Scientist: The surface this minibinder covers is made mostly of loops and strands, with exposed aromatic and aliphatic side chains among charged ones. It belongs to a DUF5675 domain-containing protein from a Flavobacteriaceae bacterium.

The target sequence is: MLNVVIKRSYLPTCVMGKMEIDGLPFYTIERPWLDNTPFKSCIPEGDYVCKKYTSKRFPDVWEIEDVPGRTHILLHQGNFVEDVVGCIAVGLSVSDDSFMVKDSRLAFDSLRKMLPETFTLQIESAEIDTWL

The 81-residue starting binder, our first template, is: QLTDEEKVDLAIQFTEQYFRGEITREQLYEKIRNRAGLSDRQYEELKEIMDAFIEGVNPRSFYSMSANFQLYGQLMDLFAQ

The predicted pose of the binder on its target:
């Protein structure tokens, strides 16, 4: 099973992360950690199973399963921290002068071609904060 | 008789009215209770879900896929009890 690792850095206004898939870099944005509070906090570090979820309302995303104290957490398209309320959004790069990810639509189109229906996601702290 | 999905769609519409300042939080909860036909147990759980949502989500985030998927899913789970 493919294993994807997000190495995240905790910043005052958001959480920024890096992940690599088939040698290609992707960047993530999440909410700050706020005690795993629903709709406010990023999810806990740990190992998760992600499953492809598709419906008319929410086409072609991945759901992160079995998050402690949380439900319905997605890996999805979004550029700004306001686009995520506990979920994870993905971009191709980070902004030089704002805490955001860029080109999320193109990034997620790539993920739809590269990621299998089911994969494992490991979320851990980065050892060195390289986002600022 | 409304399907669970139709009940959730109404709940989301009422939540939009709340964020526009058209109804109070208490009116929002009562509208959902009445249209979804909630038991007392479901109504207490609704209040917990909606209190957390309203405290965590602002008007800009309300239309995000993140907020919509989480709220939609939690309300579908609640109404299916």
């Amino acid at each position: 099973m493919l294993n994807v690792v997000i190495k995240r850095s905790y910043l005052p206004t958001c959480v920024m992360g890096k992940m690599e898939i088939d040698g290609l870099p992707f960047y993530t944005i999440e909410r700050p950690w706020l005690d795993n509070t629903p709709f406010k906090s990023c999810i806990p570090e740990g190992d998760y199973v992600c499953k492809k979820y598709t419906s008319k309302r929410f086409p072609d995303v991945w759901e992160i399963e079995d998050v402690p104290g949380r439900t319905h957490i997605l890996l999805h398209q979004g550029n700004f921290v306001e686009d995520v309320v506990g979920c994870i959004a993905v971009g191709l790069s980070v902004s030089d002068d704002s805490f955001m990810v860029k080109d999320s639509r193109l990034a997620f189109d790539s993920l739809r071609k590269m990621l299998p229906e089911t994969f494992t996601l490991q979320i851990e702290s980065a050892e060195i904060d390289t986002w600022l | 008789q409304l399907t669970d999905e139709e009940k959730v769609d109404l709940a989301i519409q009422f939540t939009e009215q709340y964020f526009r300042g058209e109804i109070t939080r208490e009116q929002l909860y009562e509208k959902i209770r009445n249209r979804a036909g909630l038991s007392d147990r479901q109504y207490e759980e609704l209040k917990e879900i909606m209190d957390a949502f309203i405290e965590g989500v602002n008007p800009r985030s309300f239309y995000s896929m993140s907020a919509n998927f989480q709220l939609y899913g939690q309300l579908m789970d609640l109404f299916a009890q």

Colleague: Its fourth helix and the preceding loop make most of the contacts. All structures and binding effects here are computed, not measured.

Scientist: Binder Y72, in helix 4, rests against target R57 and F58. Does the Y72H candidate retain less predicted affinity than the template?

Colleague: No, it is predicted to hold more, and becomes the template. Histidine touches the same pair, so the contacts alone don't explain the gain.

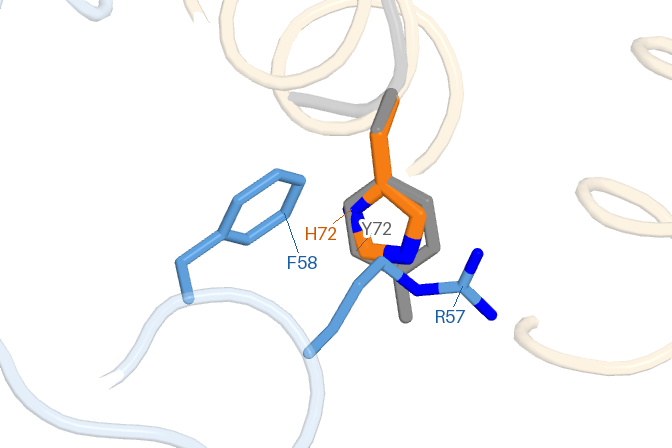
Y72H beside target R57 and F58, with the old side chain gray, the new one orange and target residues blue. Throughout, dashed lines are the polar contacts of just the one model drawn; the text counts only contacts that most of the models share.

Scientist: Binder F69, in the same helix, nestles among target Y53, F58, E63, H72 and L74. Should I expect F69M to boost binding?

Colleague: No, expect a steep decline. No reliable bound arrangement emerges. Flexible methionine probably cannot replace a broad, rigid ring in this largely aromatic pocket.

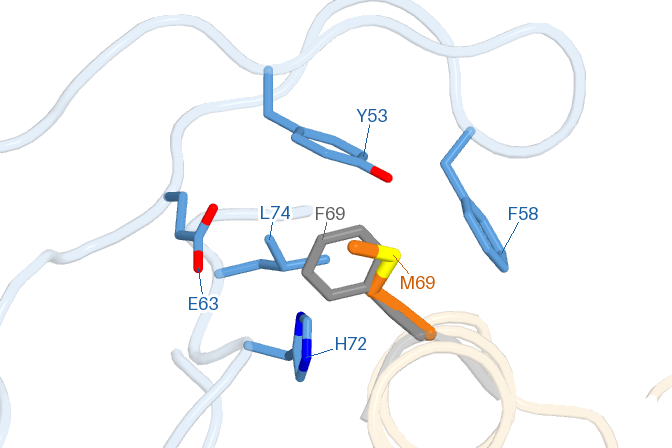
F69M among target Y53, F58, E63, H72 and L74.

Scientist: Binder S66, early in helix 4, touches target V84 and C87 and hydrogen-bonds to the V85 backbone. Would S66Q be worth keeping?

Colleague: No, predicted binding falls sharply, and the binder's placement becomes uncertain. Glutamine may be too long to make serine's close backbone bond.

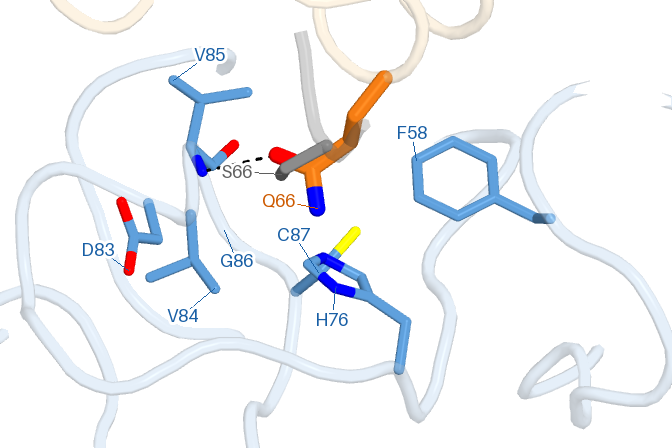
S66Q near target H76, V84, V85 and C87.

Scientist: Binder Q74, in helix 4, only grazes target F39, T71 and H72. Imagine a candidate differing only by Q74F. How would its affinity compare?

Colleague: It is predicted to be higher, so the template takes this change. The ring lies against target F39 and H72, plausibly adding aromatic packing, although binder V57 loses touch with that F39.

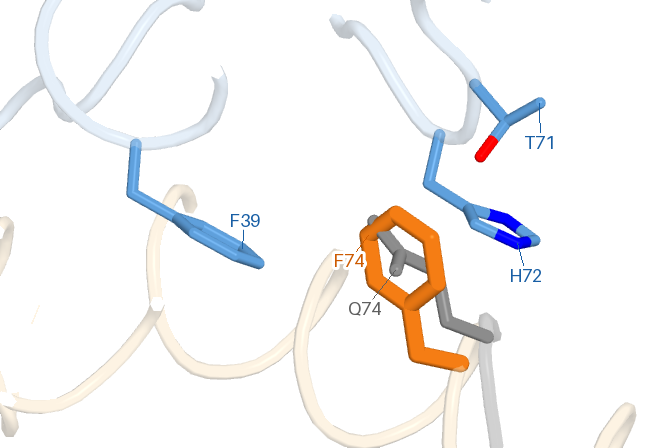
Q74F beside target F39, T71 and H72.

Scientist: Binder T24 sits in a loop with no lasting target contact. Does T24S retain less affinity?

Colleague: No, predicted affinity is about the same, and the template stays. Serine makes no lasting contact either, which probably explains it.

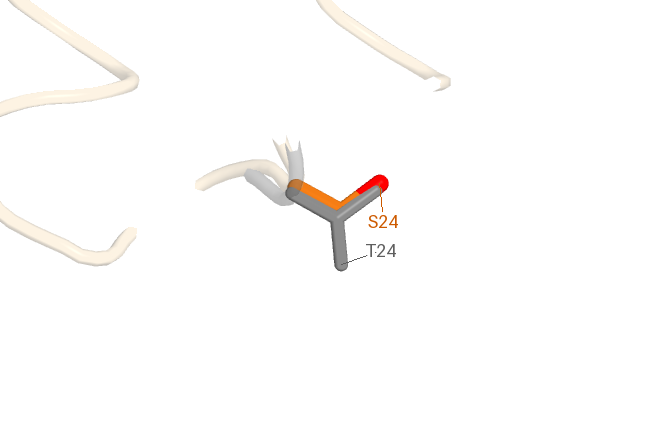
T24S, with no target residue close enough to draw.

Scientist: Binder E55, in helix 3, forms a salt bridge with target K40. Binder F69 fills its pocket, and binder H72 meets target R57 and F58. Should I expect E55D, F69M and H72Y together to boost binding?

Colleague: No, expect a large decline. Aspartate hardly reaches target K40, methionine misses target E63, and tyrosine misses target F58. Binder E5 gains a salt bridge to target K56, but binder D77 loses its hydrogen bond to target H72. F69M is a suspect, given its effect alone.

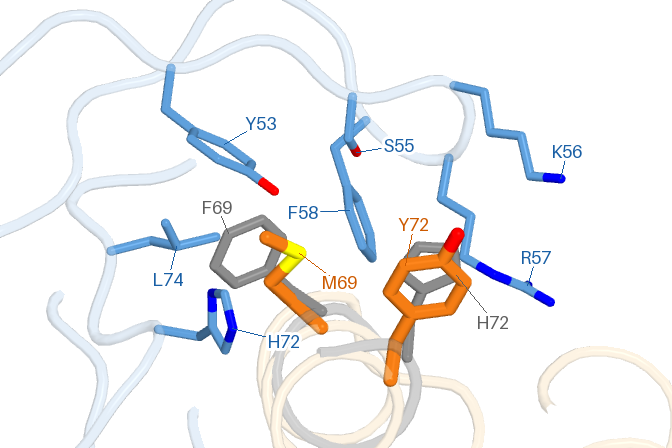
F69M and H72Y near target Y53, R57, F58, H72 and L74.

Scientist: Would F69Q be worth adopting, replacing the ring that contacts target Y53, F58, E63, H72 and L74?

Colleague: No, predicted binding drops greatly, with no dependable pose. A polar amide is probably a poor match for the pocket's nonpolar surfaces.

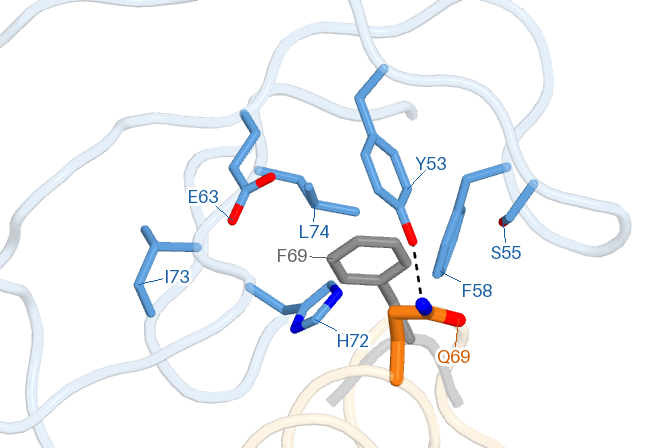
F69Q among target Y53, F58, E63, H72 and L74.

Scientist: Binder I12, in helix 1, brushes target R57, and binder G73, in helix 4, brushes target H72. Binder loop residue S61 hydrogen-bonds to target R31 and the E82 backbone. How would a candidate with I12E, S61Y and G73Y compare?

Colleague: Its predicted affinity is far lower. It finds no convincing placement. Tyrosines replacing such small residues could crowd the interface, but no single change can be blamed.

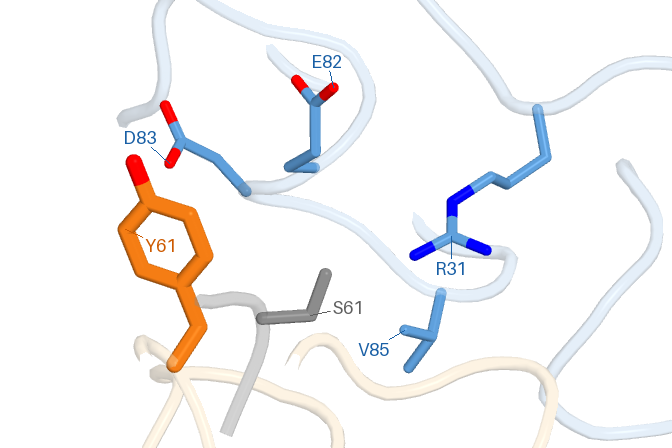
S61Y near target R31, E82, D83 and V85.

Scientist: Does S61T, a subtler change to that serine bonded to target R31 and E82, retain less affinity?

Colleague: Yes, much less is predicted. Threonine leans on target E82 but makes neither hydrogen bond. Its extra methyl may disturb the loop's close fit.

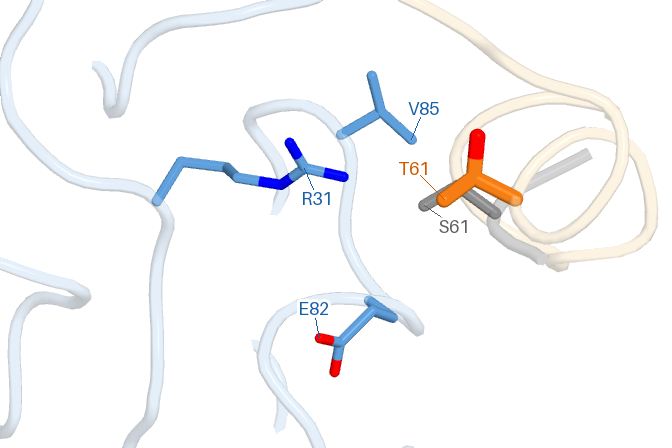
S61T beside target R31, E82 and V85.

Scientist: Should I expect E55D alone, shortening the side chain paired with target K40, to boost binding?

Colleague: No, expect essentially no change, so the template keeps glutamate. Aspartate loses the salt bridge, suggesting that this pairing contributes little.

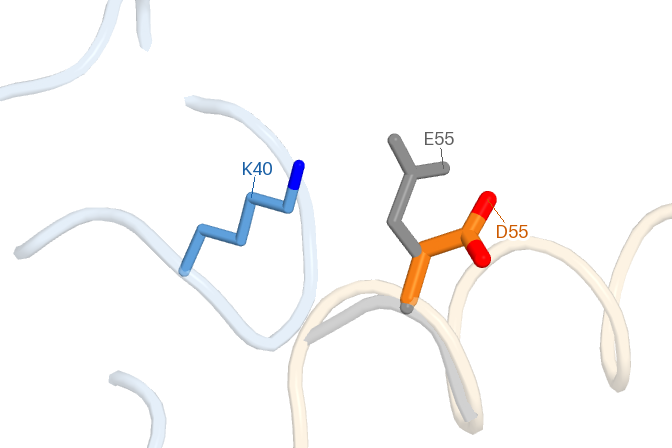
E55D beside target K40.

Scientist: Binder I12 skims target R57, binder F53 in helix 3 rests on target F39, and binder F69 occupies its pocket. Would I12E, F53W and F69W together be worth keeping?

Colleague: No, modelled binding declines steeply. Binder E12 gains a salt bridge to target R57, and binder W53 still meets target F39. Binder W69 bonds to the backbone of target H72 but misses target Y53, while binder S61 loses its bond to target R31. Tryptophan may be too bulky for the pocket, though its effect isn't isolated.

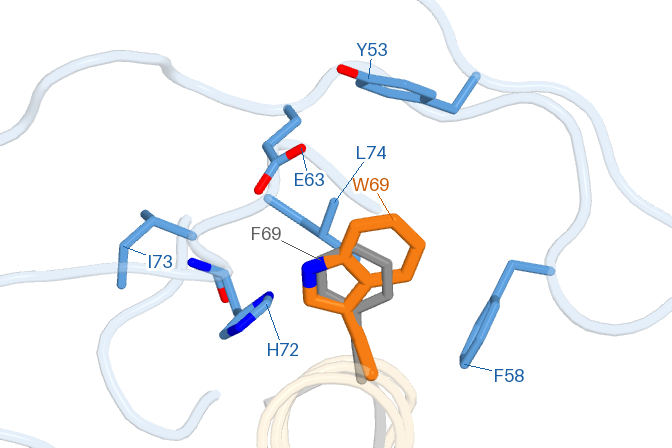
F69W among target Y53, F58, E63, H72 and L74.

Scientist: Binder H72 lies against target R57 and F58. Imagine only H72N differs. How would affinity compare?

Colleague: It is predicted to be lower. Asparagine scarcely reaches either residue, and binder S61 loses its bond to target R31. A ring, whether histidine or tyrosine, seems better able to cover these flat side chains.

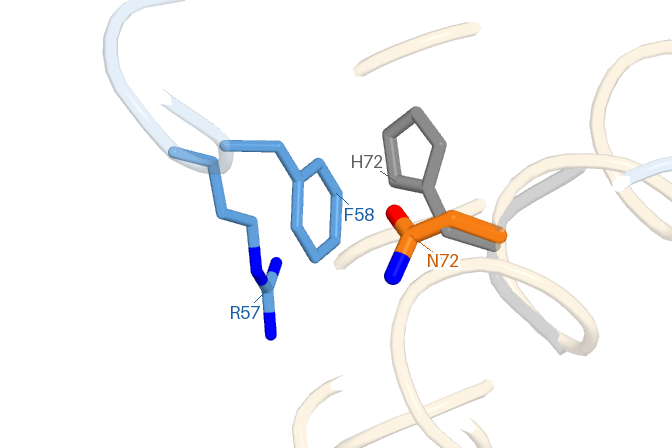
H72N beside target R57 and F58.

Scientist: Does F69S, removing the ring from among target Y53, F58, E63, H72 and L74, leave less affinity?

Colleague: Yes, far less by prediction. Serine touches target F58 and L74 and bonds to the backbone of target H72, but misses Y53 and E63. Binder S61 also loses both hydrogen bonds. The new polar bond apparently cannot compensate for an underfilled pocket.

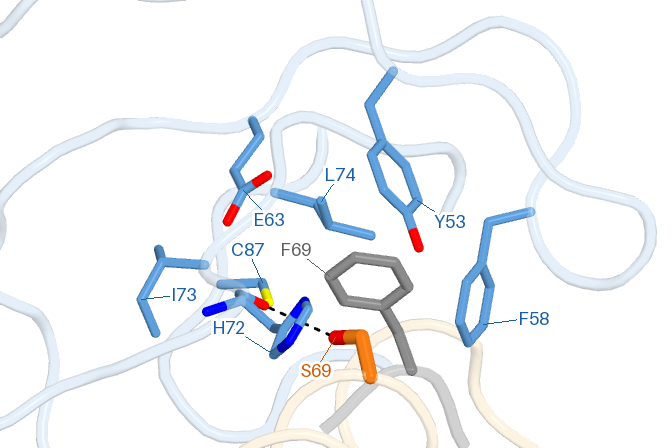
F69S among target Y53, F58, E63, H72 and L74.

Scientist: Binder G56, ending helix 3, lightly touches target R31, F39 and K40. Should I expect G56D to boost binding?

Colleague: No, expect a large drop. Aspartate forms a salt bridge with target K40, while target F39 loses binder A52 and regains binder V57. Glycine's small size or backbone freedom may matter where this helix ends.

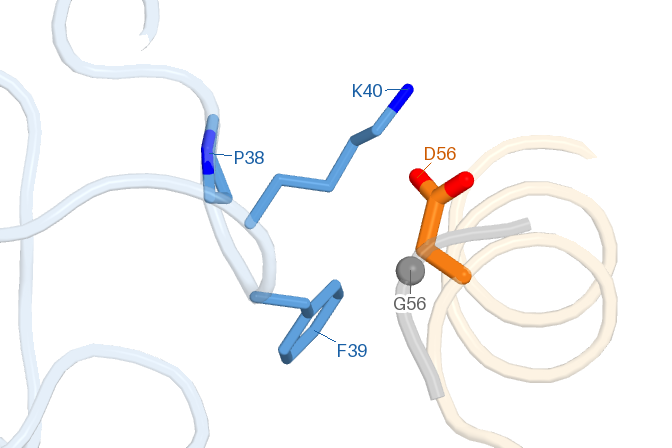
G56D near target P38, F39 and K40.

Scientist: Binder F74 sits against target F39 and H72. Would F74L be worth keeping?

Colleague: Not especially; predicted binding barely changes, and phenylalanine stays. Leucine covers the same pair, and binder V57 regains target F39. Hydrophobic bulk may therefore matter more here than aromaticity.

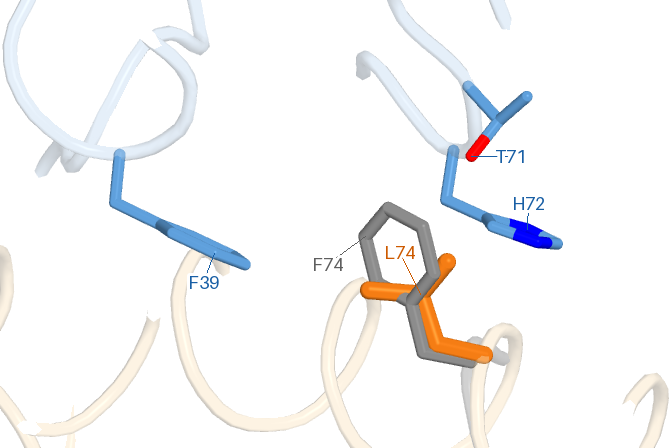
F74L beside target F39, T71 and H72.

Scientist: Binder I54, in helix 3, has no persistent target contact. In helix 4, binder M65 touches target F58, L74 and H76, and binder H72 touches target R57 and F58. How would a candidate with I54F, M65I and H72Y compare?

Colleague: Its predicted affinity is higher, and it becomes the template. Binder F54 makes no stable contact, I65 keeps only target H76, and Y72 meets the same pair as histidine. Target R31 now bonds to the backbone of binder G56 instead of to S61, and binder S66 adds packing against target V85. The binder may settle differently, but no individual change earns the credit.

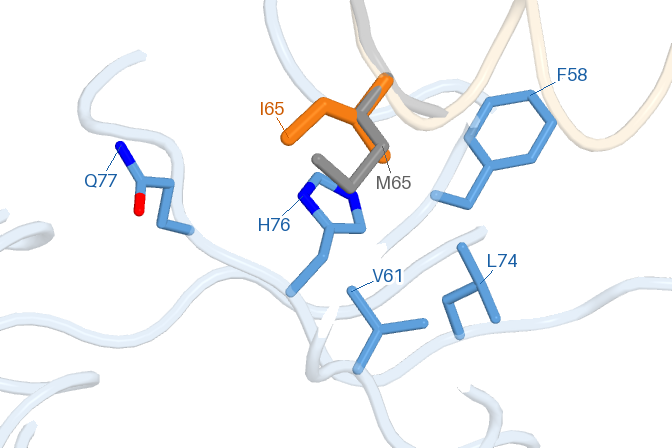
M65I near target F58, L74 and H76.

Scientist: Binder A67, in helix 4, just grazes target V85. Does A67Y retain less affinity than the template?

Colleague: Yes, much less is predicted. Tyrosine still hardly touches that valine, and binder A52 loses target F39. The bulk may disrupt the binder's own packing, though the contacts don't establish that.

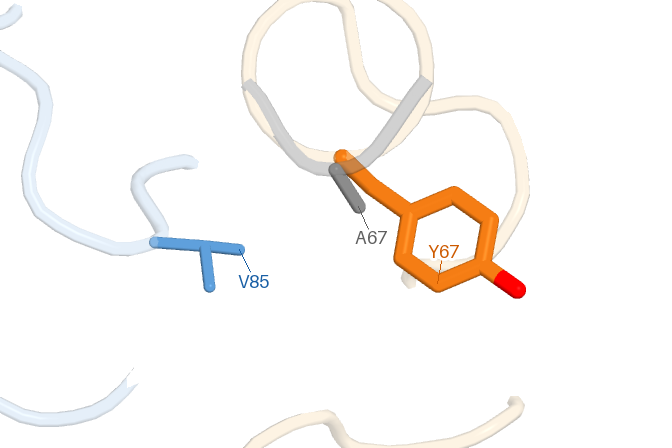
A67Y beside target V85.

Scientist: Which design comes out best overall?

Colleague: The one carrying I54F, M65I and Q74F, with position 72 back to tyrosine. It is predicted to bind far better than the start, with a confidently modelled interface.

Its sequence is: QLTDEEKVDLAIQFTEQYFRGEITREQLYEKIRNRAGLSDRQYEELKEIMDAFFEGVNPRSFYSISANFQLYGFLMDLFAQ

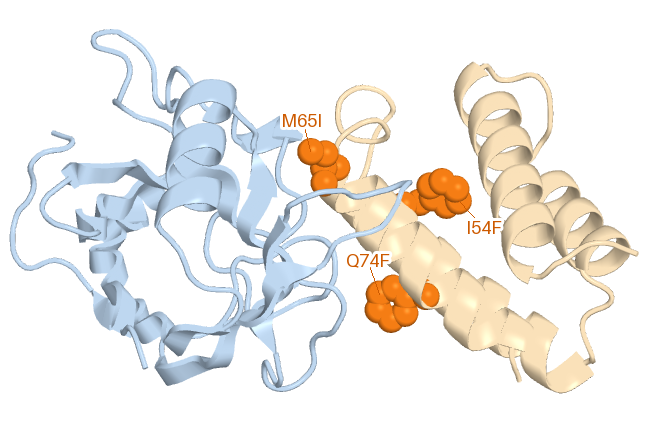
The final complex, with the target pale blue, the binder pale orange and side chains differing from the start as orange spheres.

Scientist: What does this target want from a binder?

Colleague: The predictions favor a closely fitted helix 4, with phenylalanine at binder position 69 in the pocket by target Y53 and F58, and a small serine at binder 66 bonding to the target's V85 backbone. They favor a hydrophobic phenylalanine or leucine at binder 74, against target F39 and H72. At binder 72 they favor a ring against target R57 and F58: histidine does better as a lone change, while tyrosine accompanies F54 and I65 in the best design.

They also favor keeping binder G56, S61 and A67 as they are, small. Avoid enlarging those or replacing F69, and don't assume that an added salt bridge or hydrogen bond makes up for a poorer fit.